The target is an ABM domain-containing protein, or possibly a single domain of one. The binder, an antibody Fv, meets it at a largely helical site with neighbouring loops and strands.

Target sequence: MTEVLEITTLQLAGGLTAADFIDANTDINAYLRRQPGFRWRRIVQREDRTILDIVAYDDLARARAGAAGITGEMGDSPVHDTIDHSTVDWQMTTVLQHVEGPRR

Starting design: VH: QVQLVESGGGVVQPGRSLRLSCAASGFTFSDYRMHWVRQAPGKGLEWVALIKRIEFKQYYSDSVKGRFTISRDNSKNTLYLQLKSLRPDDTAVYYCVGQDGRKEYAYFDHWGQGTLVTVSS VL: DIQMTQSPSSLSASIGDRVTITCRASRHTYSEANWYQHKPGRAPKLLIYEASRLYAGVPSRFSGSGSGTDFTFTISSLQPEDFATYYCQQFYFHSSAFGGGTKVDIK

Computed backbone of the complex, before any changes:
């Protein structure tokens, strides 16, 4: 299995904050925890306020199934109203190297 | 037996209003996101509007935004489309379309036969 | 938000021919393309969903492939009942878009 990162870059819909986006993701996080092969999610923000949403899966097949449910099963999620859809860049990427940090 | 039956089409003058209805049966209407899709004469299919099953949030194509209103009444298993400020290029067959909100994948699995709206002087 | 470019807009074919139709999305999106058949005076029918999944009751001569932005629909051996217009379609958040359609006519 080759780990895959689903990487989404987006701007928030006008007048919304990063906290609004995080709050709107409660149902998406629950959905992701149910997906076979889901590993972790990190939602980060650049200095220019751009959101980068990173979801890790066991492999590409698992990542594609997880992504498909965002518009299918989770199509009623409030998260979809928090995003300026014209700004979305979405990619599936393959992890070439993972280096673990030392244990503290 | 799944059925979606549209009604309310007809011939109207530009600038007038019309209300379309879609009666649903044979499935759990409240589980479905409902759409309108139209086809102008000699043209392809064009998505028009969506009403979600939760909070009944409404979304429209740019071509109809501000002029059309989608609504639903789950107690009557009925979808509506209010068409205001009609233009000749709104002439089309209007289809009532269902999307099962419980399915993992998104697709339009239930379609009505359509109702014709003609906007002419 | 999303545009689907479908080609060809029409084609002529004989019974038994292999028919191939293509569709390109303007954006990479979470879901894959769906394919519908439409005959005049009838409701459109879903044939293929999520690029390659055959909808229940649809004959196996229909197939689809592709991912991301590029999708292909194939009829392996054209039958008399397959003369129709075919549409690709994709969801993009709250909205959806159809390709321009491909009319498949008898040669």
């Amino acid at each position: 299995m080759t780990e895959v990162l689903e990487i989404t870059t987006l701007q928030l819909a006008g007048g919304l904050t990063a906290a609004d986006f995080i709050d709107a993701n409660t149902d998406i996080n629950a959905y992701l925890r149910r997906q076979p092969g889901f590993r972790w999610r990190r939602i980060v923000q650049r200095e220019d306020r751009t959101i980068l949403d990173i979801v890790a899966y066991d492999d590409l097949a698992r990542a594609r199934a997880g992504a498909a449910g965002i518009t299918g099963e989770m199509g009623d999620s409030p998260v979809h109203d928090t995003i300026d859809h014209s700004t979305v860049d979405w990619q599936m990427t393959t992890v070439l190297q993972h280096v673990e940090g030392p244990r503290r | 037996q799944v059925q979606l039956v549209e009604s309310g089409g007809g011939v109207v003058q530009p600038g007038r209003s019309l209300r379309l209805s879609c009666a649903a049966s044979g499935f759990t209407f409240s589980d479905y996101r409902m759409h309108w899709v139209r086809q102008a004469p000699g043209k392809g299919l064009e998505w028009v509007a969506l009403i979600k099953r939760i909070e009944f949030k409404q979304y429209y194509s740019d071509s109809v935004k501000g002029r059309f209103t989608i609504s639903r009444d789950n107690s009557k298993n009925t979808l509506y489309l209010q068409l205001k400020s009609l233009r000749p290029d709104d002439t089309a067959v209007y289809y009532c379309v269902g999307q099962d909100g419980r399915k993992e994948y998104a697709y339009f699995d239930h379609w009505g036969q359509g109702t014709l709206v003609t906007v002419s002087s | 938000d999303i545009q689907m470019t479908q080609s060809p807009s029409s084609l002529s074919a004989s019974i038994g021919d292999r028919v191939t139709i293509t569709c390109r999305a303007s954006r990479h999106t979470y879901s894959e393309a769906n394919w519908y058949q439409h005959k005049p005076g009838r409701a459109p029918k879903l044939l293929i969903y999520e690029a390659s999944r055959l909808y229940a009751g649809v004959p196996s001569r229909f197939s689809g492939s592709g991912s991301g932005t590029d999708f292909t629909f194939t009829i392996s051996s054209l039958q008399p009942e397959d003369f129709a217009t075919y549409y690709c379609q994709q969801f993009y958040f709250h909205s959806s878009a159809f390709g321009g359609g491909t009319k498949v006519d008898i040669k």

The site centres on the stretch from Arg64 to His85, joined by Glu6, Tyr31, Gln35, Trp90 and Gln91. Binder residues always carry HC (heavy chain) or LC (light chain), and unprefixed residues are the target's. Numbering runs sequentially along each chain shown. All structures and effects on binding are computed predictions, not measurements. Each trial is compared with the parent, the best design up to that point.

## Trial 1: HC Arg33Gln + HC Tyr59Arg

Problem: HC Arg33, in CDR-H1, salt-bridges to Asp76, packs on Gly75 and hydrogen-bonds to the Gly72 backbone. HC Tyr59, in CDR-H2, hydrogen-bonds to Asp81. What follows from HC Arg33Gln + HC Tyr59Arg?

Solution: A large predicted loss, so the starting design remains the parent. The variant cannot be placed reliably. Removing the charge facing Asp76 is a plausible cause, though either edit could contribute.

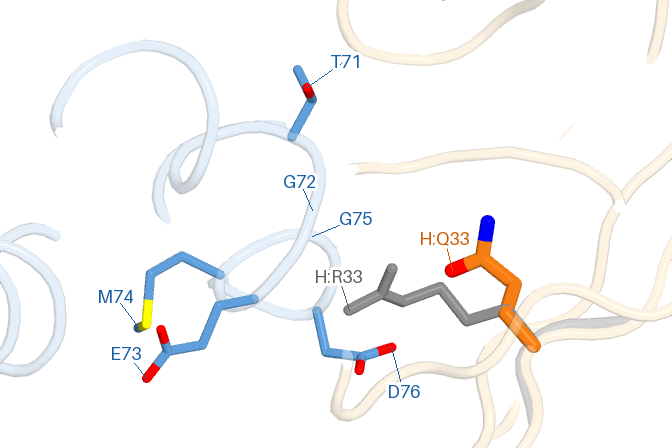
HC Arg33Gln laid onto the parent's pose near Gly72, Gly75 and Asp76, with the old side chain gray, the new one orange and target residues blue. These views use one predicted model apiece and draw its polar contacts as dashes; the text counts only contacts that most of the models share.

## Trial 2: HC Arg33His + LC His94Arg

Problem: HC Arg33 pairs with Asp76, while LC His94, in CDR-L3, packs on His80 and His85 and hydrogen-bonds to Asp81 and the His80 backbone. How does HC Arg33His + LC His94Arg fare?

Solution: Predicted affinity decreases sharply, again without a trustworthy pose, and the parent stays. Histidine is shorter than arginine and mostly neutral, so it probably replaces the Asp76 pairing poorly.

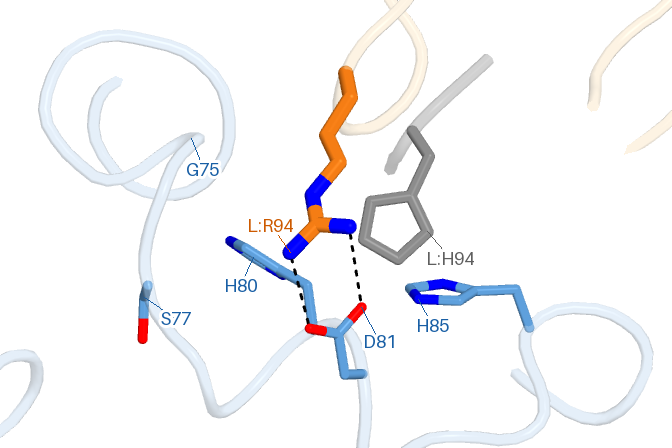
LC His94Arg near His80, Asp81 and His85.

## Trial 3: LC Arg27Phe + LC Ser31Ala

Problem: In CDR-L1, LC Arg27 grazes His85, Ser86 and Val88, and LC Ser31 grazes Thr71. What does LC Arg27Phe + LC Ser31Ala do?

Solution: It is predicted to diminish binding and is dropped. LC Phe27 finds no lasting contact, and LC Ala31 still only brushes Thr71. Such faint contacts leave the loss unexplained.

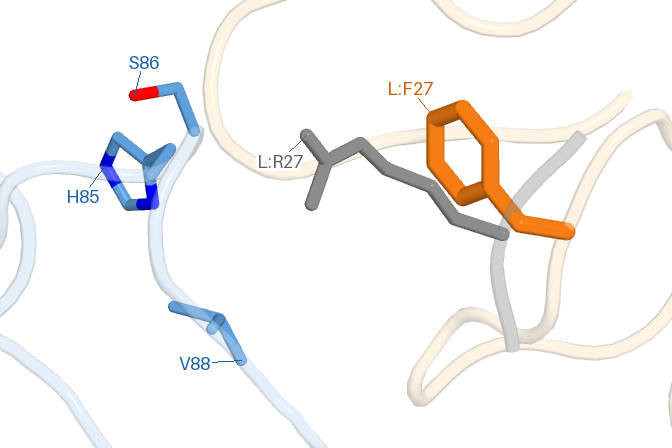
LC Arg27Phe near His85, Ser86 and Val88.

## Trial 4: LC Arg27His + LC Ser31Ile

Problem: The same residues, lying lightly against His85 and Thr71, now undergo LC Arg27His + LC Ser31Ile. What is the effect?

Solution: A predicted loss, leaving the parent unchanged. LC Ile31 packs on Ala68 and Thr71, but LC His27 makes no steady contact and LC His94 comes off His85. Both this trial and the previous one remove LC Arg27, which may matter more than its contacts suggest.

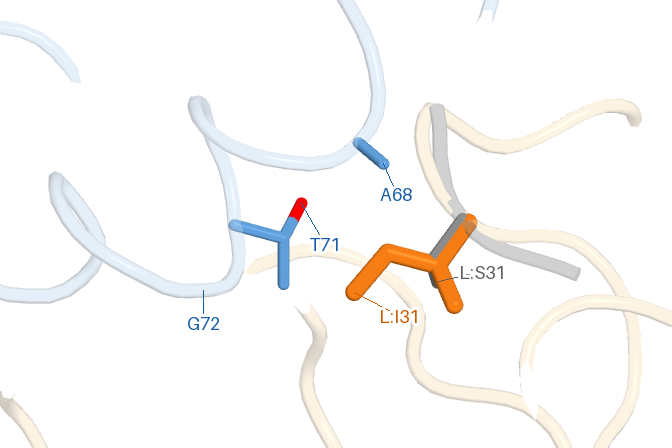
LC Ser31Ile beside Ala68, Thr71 and Gly72.

## Trial 5: HC Gly101Ala + LC Tyr30Val

Problem: HC Gly101, in CDR-H3, skims Gly72 and Glu73. LC Tyr30 packs on Glu6, Ala67, Ile70 and Trp90 and hydrogen-bonds to Thr8. Where does HC Gly101Ala + LC Tyr30Val lead?

Solution: Predicted affinity decreases, and neither edit is kept. HC Ala101 remains marginal, and LC His94 loses its His85 packing. LC Val30 reaches only Ala67 and Trp90, so it may be too small for this largely nonpolar patch.

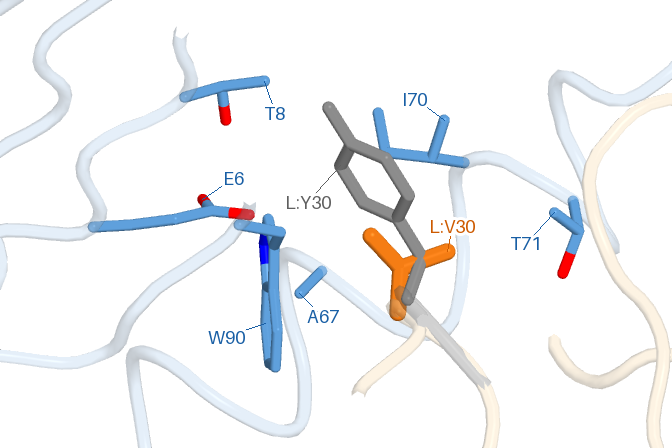
LC Tyr30Val near Ala67, Ile70 and Trp90.

## Trial 6: HC Lys103Ala + LC His94Thr

Problem: HC Lys103 bonds backbone to backbone with Glu73, and LC His94 engages His80, Asp81 and His85. What comes of HC Lys103Ala + LC His94Thr?

Solution: A predicted gain, and this variant becomes the parent. HC Ala103 keeps the backbone bond, which needs no long side chain. LC Thr94 retains only the packing on His85, so the histidine's hydrogen bonds appear dispensable. The contacts do not show why the pair helps.

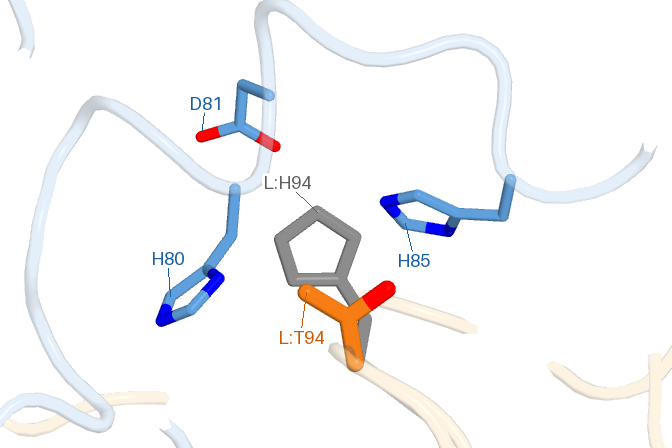
LC His94Thr near His80, Asp81 and His85.

## Trial 7: HC Glu104His + LC Thr29Ser + LC Thr94Leu

Problem: HC Glu104 meets Glu73 through the backbone, LC Thr29 grazes Trp90, and LC Thr94 packs on His85. How does HC Glu104His + LC Thr29Ser + LC Thr94Leu compare?

Solution: It is predicted to boost binding, and all three edits carry forward. HC His104 keeps the backbone bond, packs on Tyr31 and Gly69, and adds hydrogen bonds to Glu73 and the Ala65 backbone. LC Leu94 packs on His80, and LC Ser29 stays peripheral. Replacing an acid beside Glu73 with a hydrogen-bonding ring plausibly helps, though that edit is not isolated.

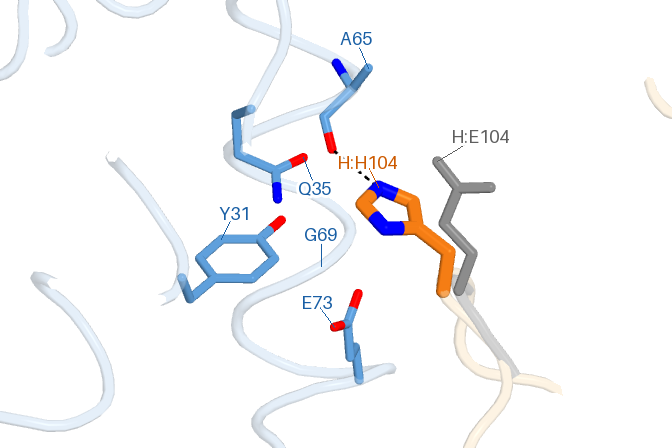
HC Glu104His among Tyr31, Ala65, Gly69 and Glu73.

## Trial 8: HC Ile54His + LC Tyr30Gln

Problem: HC Ile54, in CDR-H2, rests on Asp76. LC Tyr30 covers Ala67, Ile70 and Trp90 and bonds to Thr8. What about HC Ile54His + LC Tyr30Gln?

Solution: Predicted affinity is about level, so the parent stays. HC His54 still packs on Asp76. LC Gln30 gives up Ile70 and Thr8 but gains a backbone bond with Ala68. Small gains and losses may cancel.

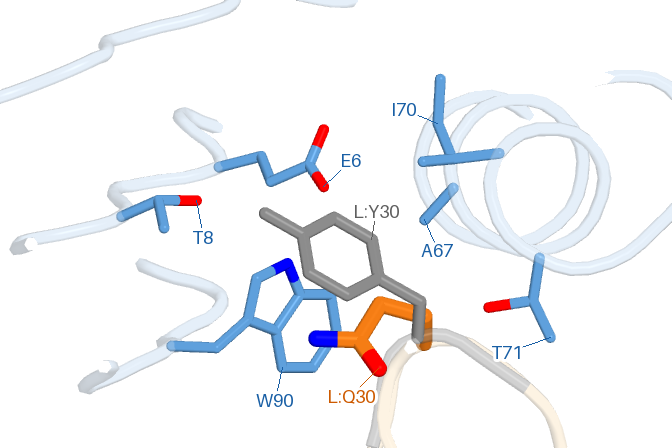
LC Tyr30Gln near Ala67, Ile70 and Trp90.

## Trial 9: HC Arg53Gly + HC Tyr105Thr + LC Arg27Lys

Problem: HC Arg53, in CDR-H2, salt-bridges to Asp76, HC Tyr105, in CDR-H3, packs on Ala68, and LC Arg27 brushes His85 and Ser86. What does HC Arg53Gly + HC Tyr105Thr + LC Arg27Lys bring?

Solution: A large predicted loss, and the variant is discarded. HC Gly53 and LC Lys27 have no lasting contacts, HC Thr105 only skims the helix, and HC Ile54 leaves Asp76. Weakening the loop and helix contacts together probably explains the size.

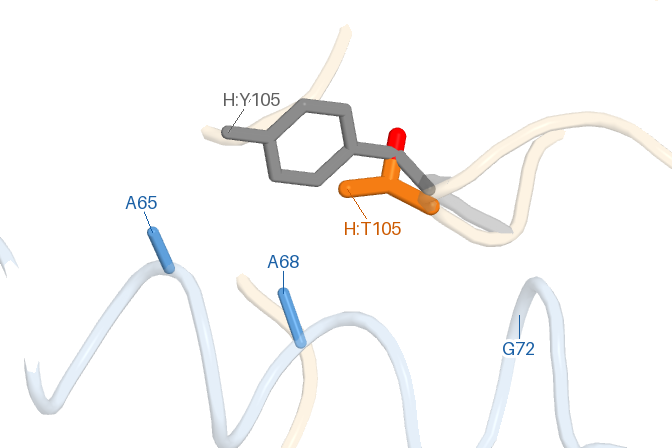
HC Tyr105Thr facing Ala65, Ala68 and Gly72.

## Trial 10: HC Arg53Gly + HC Tyr105Trp

Problem: With HC Arg53 on Asp76 and HC Tyr105 on Ala68, how does HC Arg53Gly + HC Tyr105Trp perform?

Solution: Predicted affinity decreases, less steeply than in trial 9, and the parent stands. HC Trp105 preserves the Ala68 packing, while HC Gly53 and HC Ile54 lose Asp76. A broad ring likely suits this helix face but cannot offset the missing salt bridge.

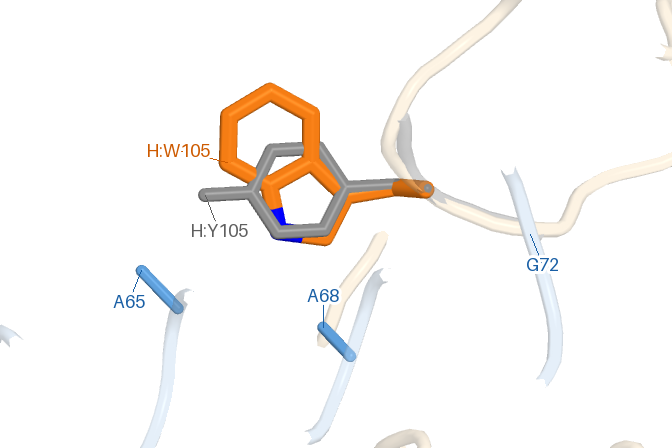
HC Tyr105Trp facing Ala65, Ala68 and Gly72.

## Trial 11: HC His104Lys + LC Phe93Gln

Problem: HC His104 touches Tyr31, Ala65, Gly69 and Glu73. LC Phe93, in CDR-L3, packs on His85 and Val88. What results from HC His104Lys + LC Phe93Gln?

Solution: The pair is predicted to diminish binding and is not kept. HC Lys104 gains a hydrogen bond to Gln35 but loses Tyr31 and the side-chain bond to Glu73. LC Gln93 keeps the same neighbours. Rings may fit these positions better than flexible chains.

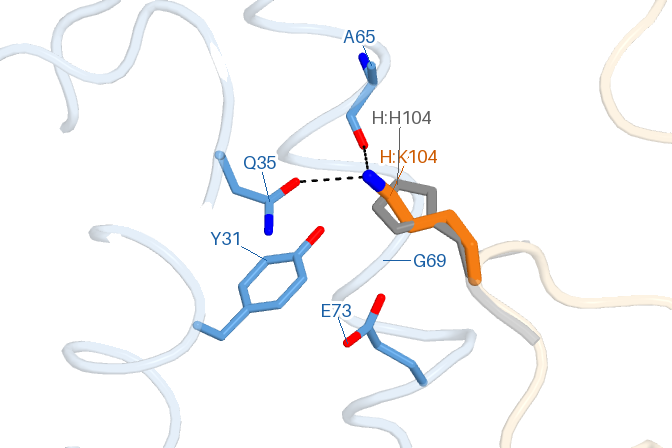
HC His104Lys near Tyr31, Gln35 and Glu73.

## Trial 12: HC Ile54Asn + HC Tyr105Pro

Problem: HC Ile54 lies against Asp76 and HC Tyr105 against Ala68. What happens with HC Ile54Asn + HC Tyr105Pro?

Solution: The parent is retained after a predicted loss. Both new residues merely brush their partners, although HC His104 picks up Ala68. Thinner packing is a likely cause, and proline may also constrain CDR-H3.

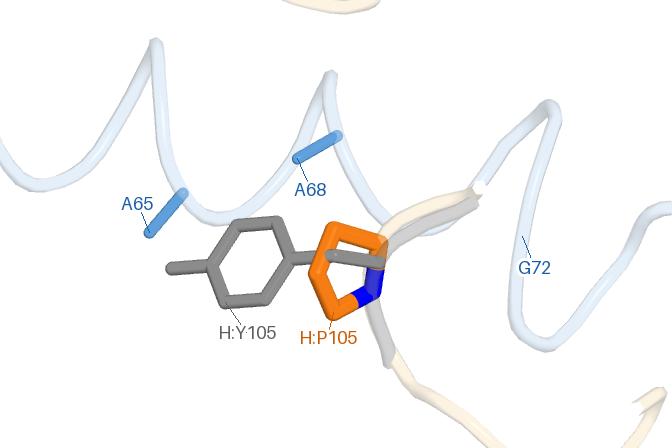
HC Tyr105Pro facing Ala65, Ala68 and Gly72.

## Trial 13: HC Gly101Leu + LC Tyr30Trp + LC Phe93Tyr

Problem: HC Gly101 skims Gly72 and Glu73, LC Tyr30 covers Ala67, Ile70 and Trp90, and LC Phe93 meets His85 and Val88. How does HC Gly101Leu + LC Tyr30Trp + LC Phe93Tyr turn out?

Solution: There is no clear predicted change, and the parent stays. HC Leu101 packs on Asp76, LC Trp30 hydrogen-bonds to Glu6, and LC Tyr93 spreads onto Ile70, Thr71 and His80. However, HC Arg33 loses its Gly72 bond and Asp76 packing, so the added bulk seems mainly to redistribute contacts.

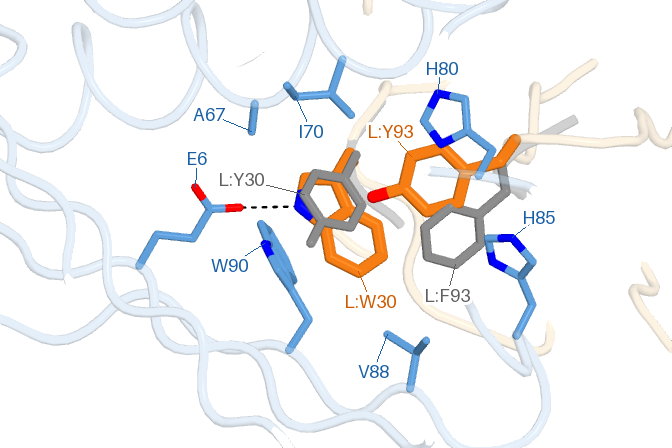
LC Tyr30Trp + LC Phe93Tyr near Glu6, Ile70, His85 and Trp90.

## Trial 14: HC Lys52Ala + HC Lys57Tyr + LC Ser29Val

Problem: In CDR-H2, HC Lys52 and HC Lys57 both salt-bridge to Asp81, and HC Lys52 also contacts Asp76 and Ser77. LC Ser29 grazes Trp90. What follows from HC Lys52Ala + HC Lys57Tyr + LC Ser29Val?

Solution: Predicted affinity decreases, so nothing carries forward. HC Ala52 packs on Asp76, HC Tyr57 packs on Pro78 and Asp81, and LC Val29 remains marginal. Asp81 loses both lysine partners, which packing probably cannot replace.

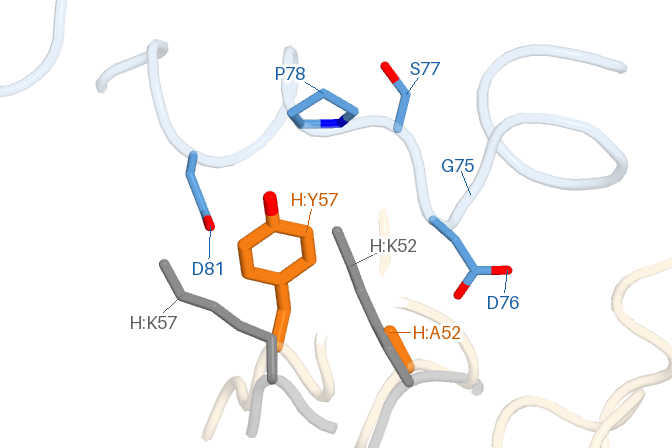
HC Lys52Ala + HC Lys57Tyr near Asp76, Pro78 and Asp81.

## Trial 15: HC Lys52Asn + LC His28Val + LC Phe93His

Problem: HC Lys52 reaches Asp76, Ser77 and Asp81, LC His28 packs on Trp90, and LC Phe93 lies on His85 and Val88. What does HC Lys52Asn + LC His28Val + LC Phe93His do?

Solution: Predicted binding holds roughly steady, and the parent is unchanged. HC Asn52 only brushes Asp76, LC Val28 keeps Trp90, and LC His93 adds a hydrogen bond to His85. HC Lys57 remains, suggesting that one lysine near Asp81 can suffice.

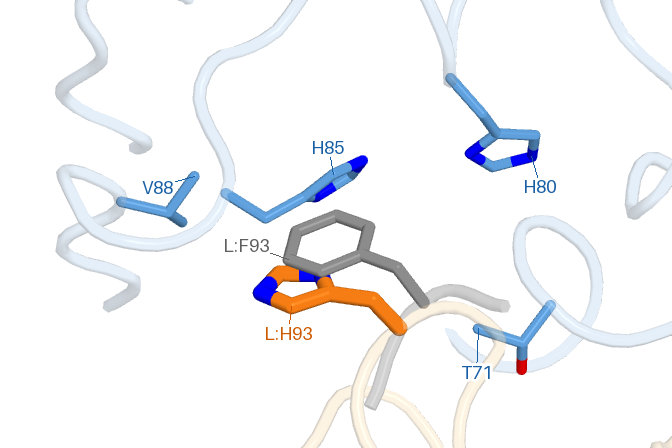
LC Phe93His near His80, His85 and Val88.

## Trial 16: LC Tyr30Ile + LC Phe91Ile

Problem: LC Tyr30 bonds to Thr8 and packs on Ala67, Ile70 and Trp90. LC Phe91, in CDR-L3, has no lasting target contact. How does LC Tyr30Ile + LC Phe91Ile fare?

Solution: A predicted gain makes this the new parent. LC Ile30 drops Thr8 but keeps the nonpolar packing, including the Ile70 contact that valine missed. LC His28 gains a bond to the Trp90 backbone, and HC Ala106 packs on Thr71. Isoleucine may fit the patch more snugly, though LC Ile91, still away from the target, could help indirectly.

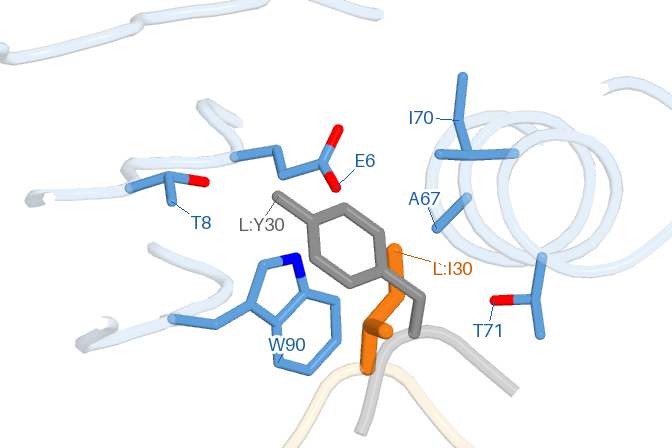
LC Tyr30Ile near Ala67, Ile70 and Trp90.

## Trial 17: HC Tyr105Pro + LC Ile91Arg

Problem: HC Tyr105 packs on Ala68, and LC Ile91 makes no steady contact with the target. What is the effect of HC Tyr105Pro + LC Ile91Arg?

Solution: It is predicted to diminish binding greatly and is set aside. HC Pro105 only skims the helix, LC Arg91 grazes Thr71, and HC Ala106 comes off Thr71. The drop exceeds that of trial 12, hinting that arginine at LC position 91 carries its own cost.

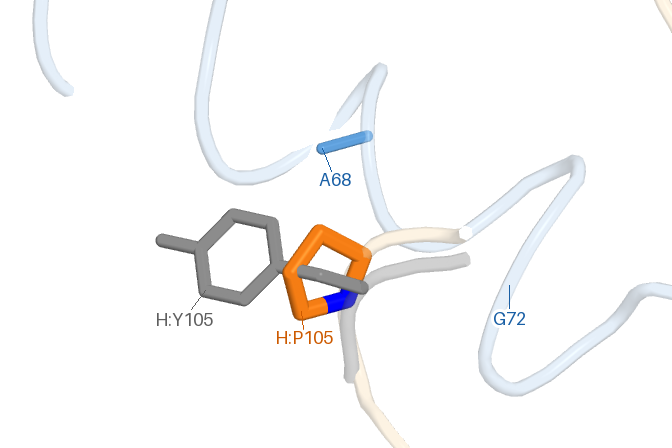
HC Tyr105Pro facing Ala68 and Gly72.

## Trial 18: HC Arg33Lys + HC Arg53His + LC Glu50Arg

Problem: HC Arg33 and HC Arg53 both salt-bridge to Asp76. LC Glu50, in CDR-L2, brushes Arg64 and Ala68. Where does HC Arg33Lys + HC Arg53His + LC Glu50Arg lead?

Solution: To a large predicted loss, so the parent stays. HC Lys33 keeps its salt bridge but loses Gly72 and Gly75, and HC His53 hardly reaches Asp76. LC Arg50 packs on Ala68, bringing positive charge near Arg64. The loop probably needs arginine's broad hydrogen-bonding group as well as its charge.

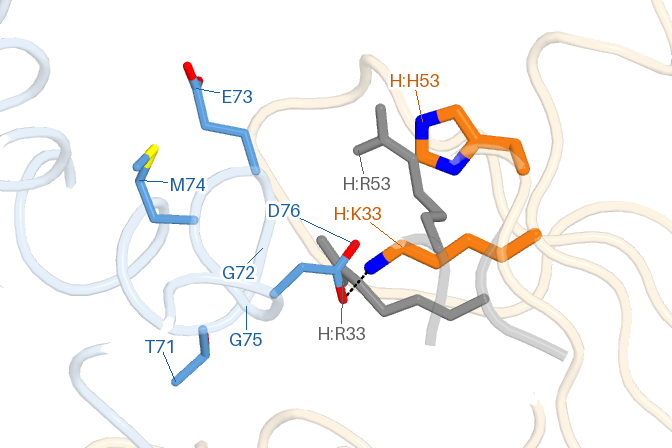
HC Arg33Lys + HC Arg53His near Gly72, Gly75 and Asp76.

## The resulting design

The overall best is the variant from trial 16, with a confidently modelled interface and a large predicted gain over the start. It carries HC Lys103Ala + HC Glu104His + LC Thr29Ser + LC Tyr30Ile + LC Phe91Ile + LC His94Leu.

Final design: VH: QVQLVESGGGVVQPGRSLRLSCAASGFTFSDYRMHWVRQAPGKGLEWVALIKRIEFKQYYSDSVKGRFTISRDNSKNTLYLQLKSLRPDDTAVYYCVGQDGRAHYAYFDHWGQGTLVTVSS VL: DIQMTQSPSSLSASIGDRVTITCRASRHSISEANWYQHKPGRAPKLLIYEASRLYAGVPSRFSGSGSGTDFTFTISSLQPEDFATYYCQQIYFLSSAFGGGTKVDIK

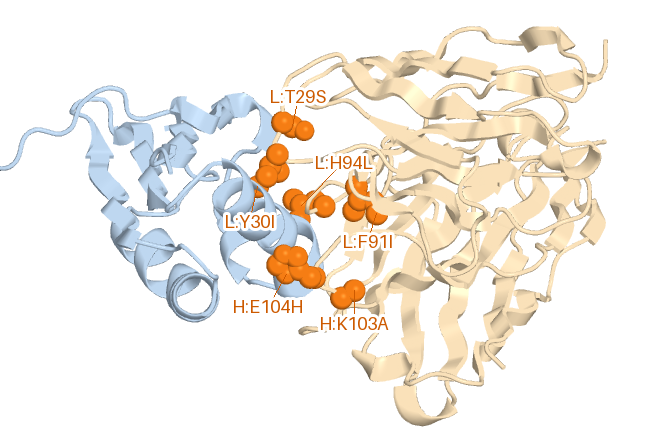
The whole final complex, with the target pale blue, the binder pale orange and side chains that differ from the start as orange spheres.

## What the target wants

Because every trial combines edits, preferences at single positions are inferences. The predictions favor positive charge against the target's aspartates: HC Arg33 and HC Arg53 at Asp76, and HC Lys57, supported by HC Tyr59, at Asp81. Along the helix they favor histidine at HC 104, between Tyr31 and Glu73, and tyrosine at HC 105, over Ala68. Alanine suffices at HC 103, where the backbone makes the contact.

On the light chain, the predictions favor isoleucine at LC 30 against Ala67, Ile70 and Trp90, a ring at LC 93, and an uncharged residue such as leucine at LC 94 beside His85. LC Glu32 pairs with Arg64 in the final model but is untested.

They disfavor replacing either arginine at Asp76, removing both lysines near Asp81, shrinking HC Tyr105, and putting arginine at LC 91. Even the peripheral LC Arg27 seems best left alone, since every variant that replaces it shows a predicted loss.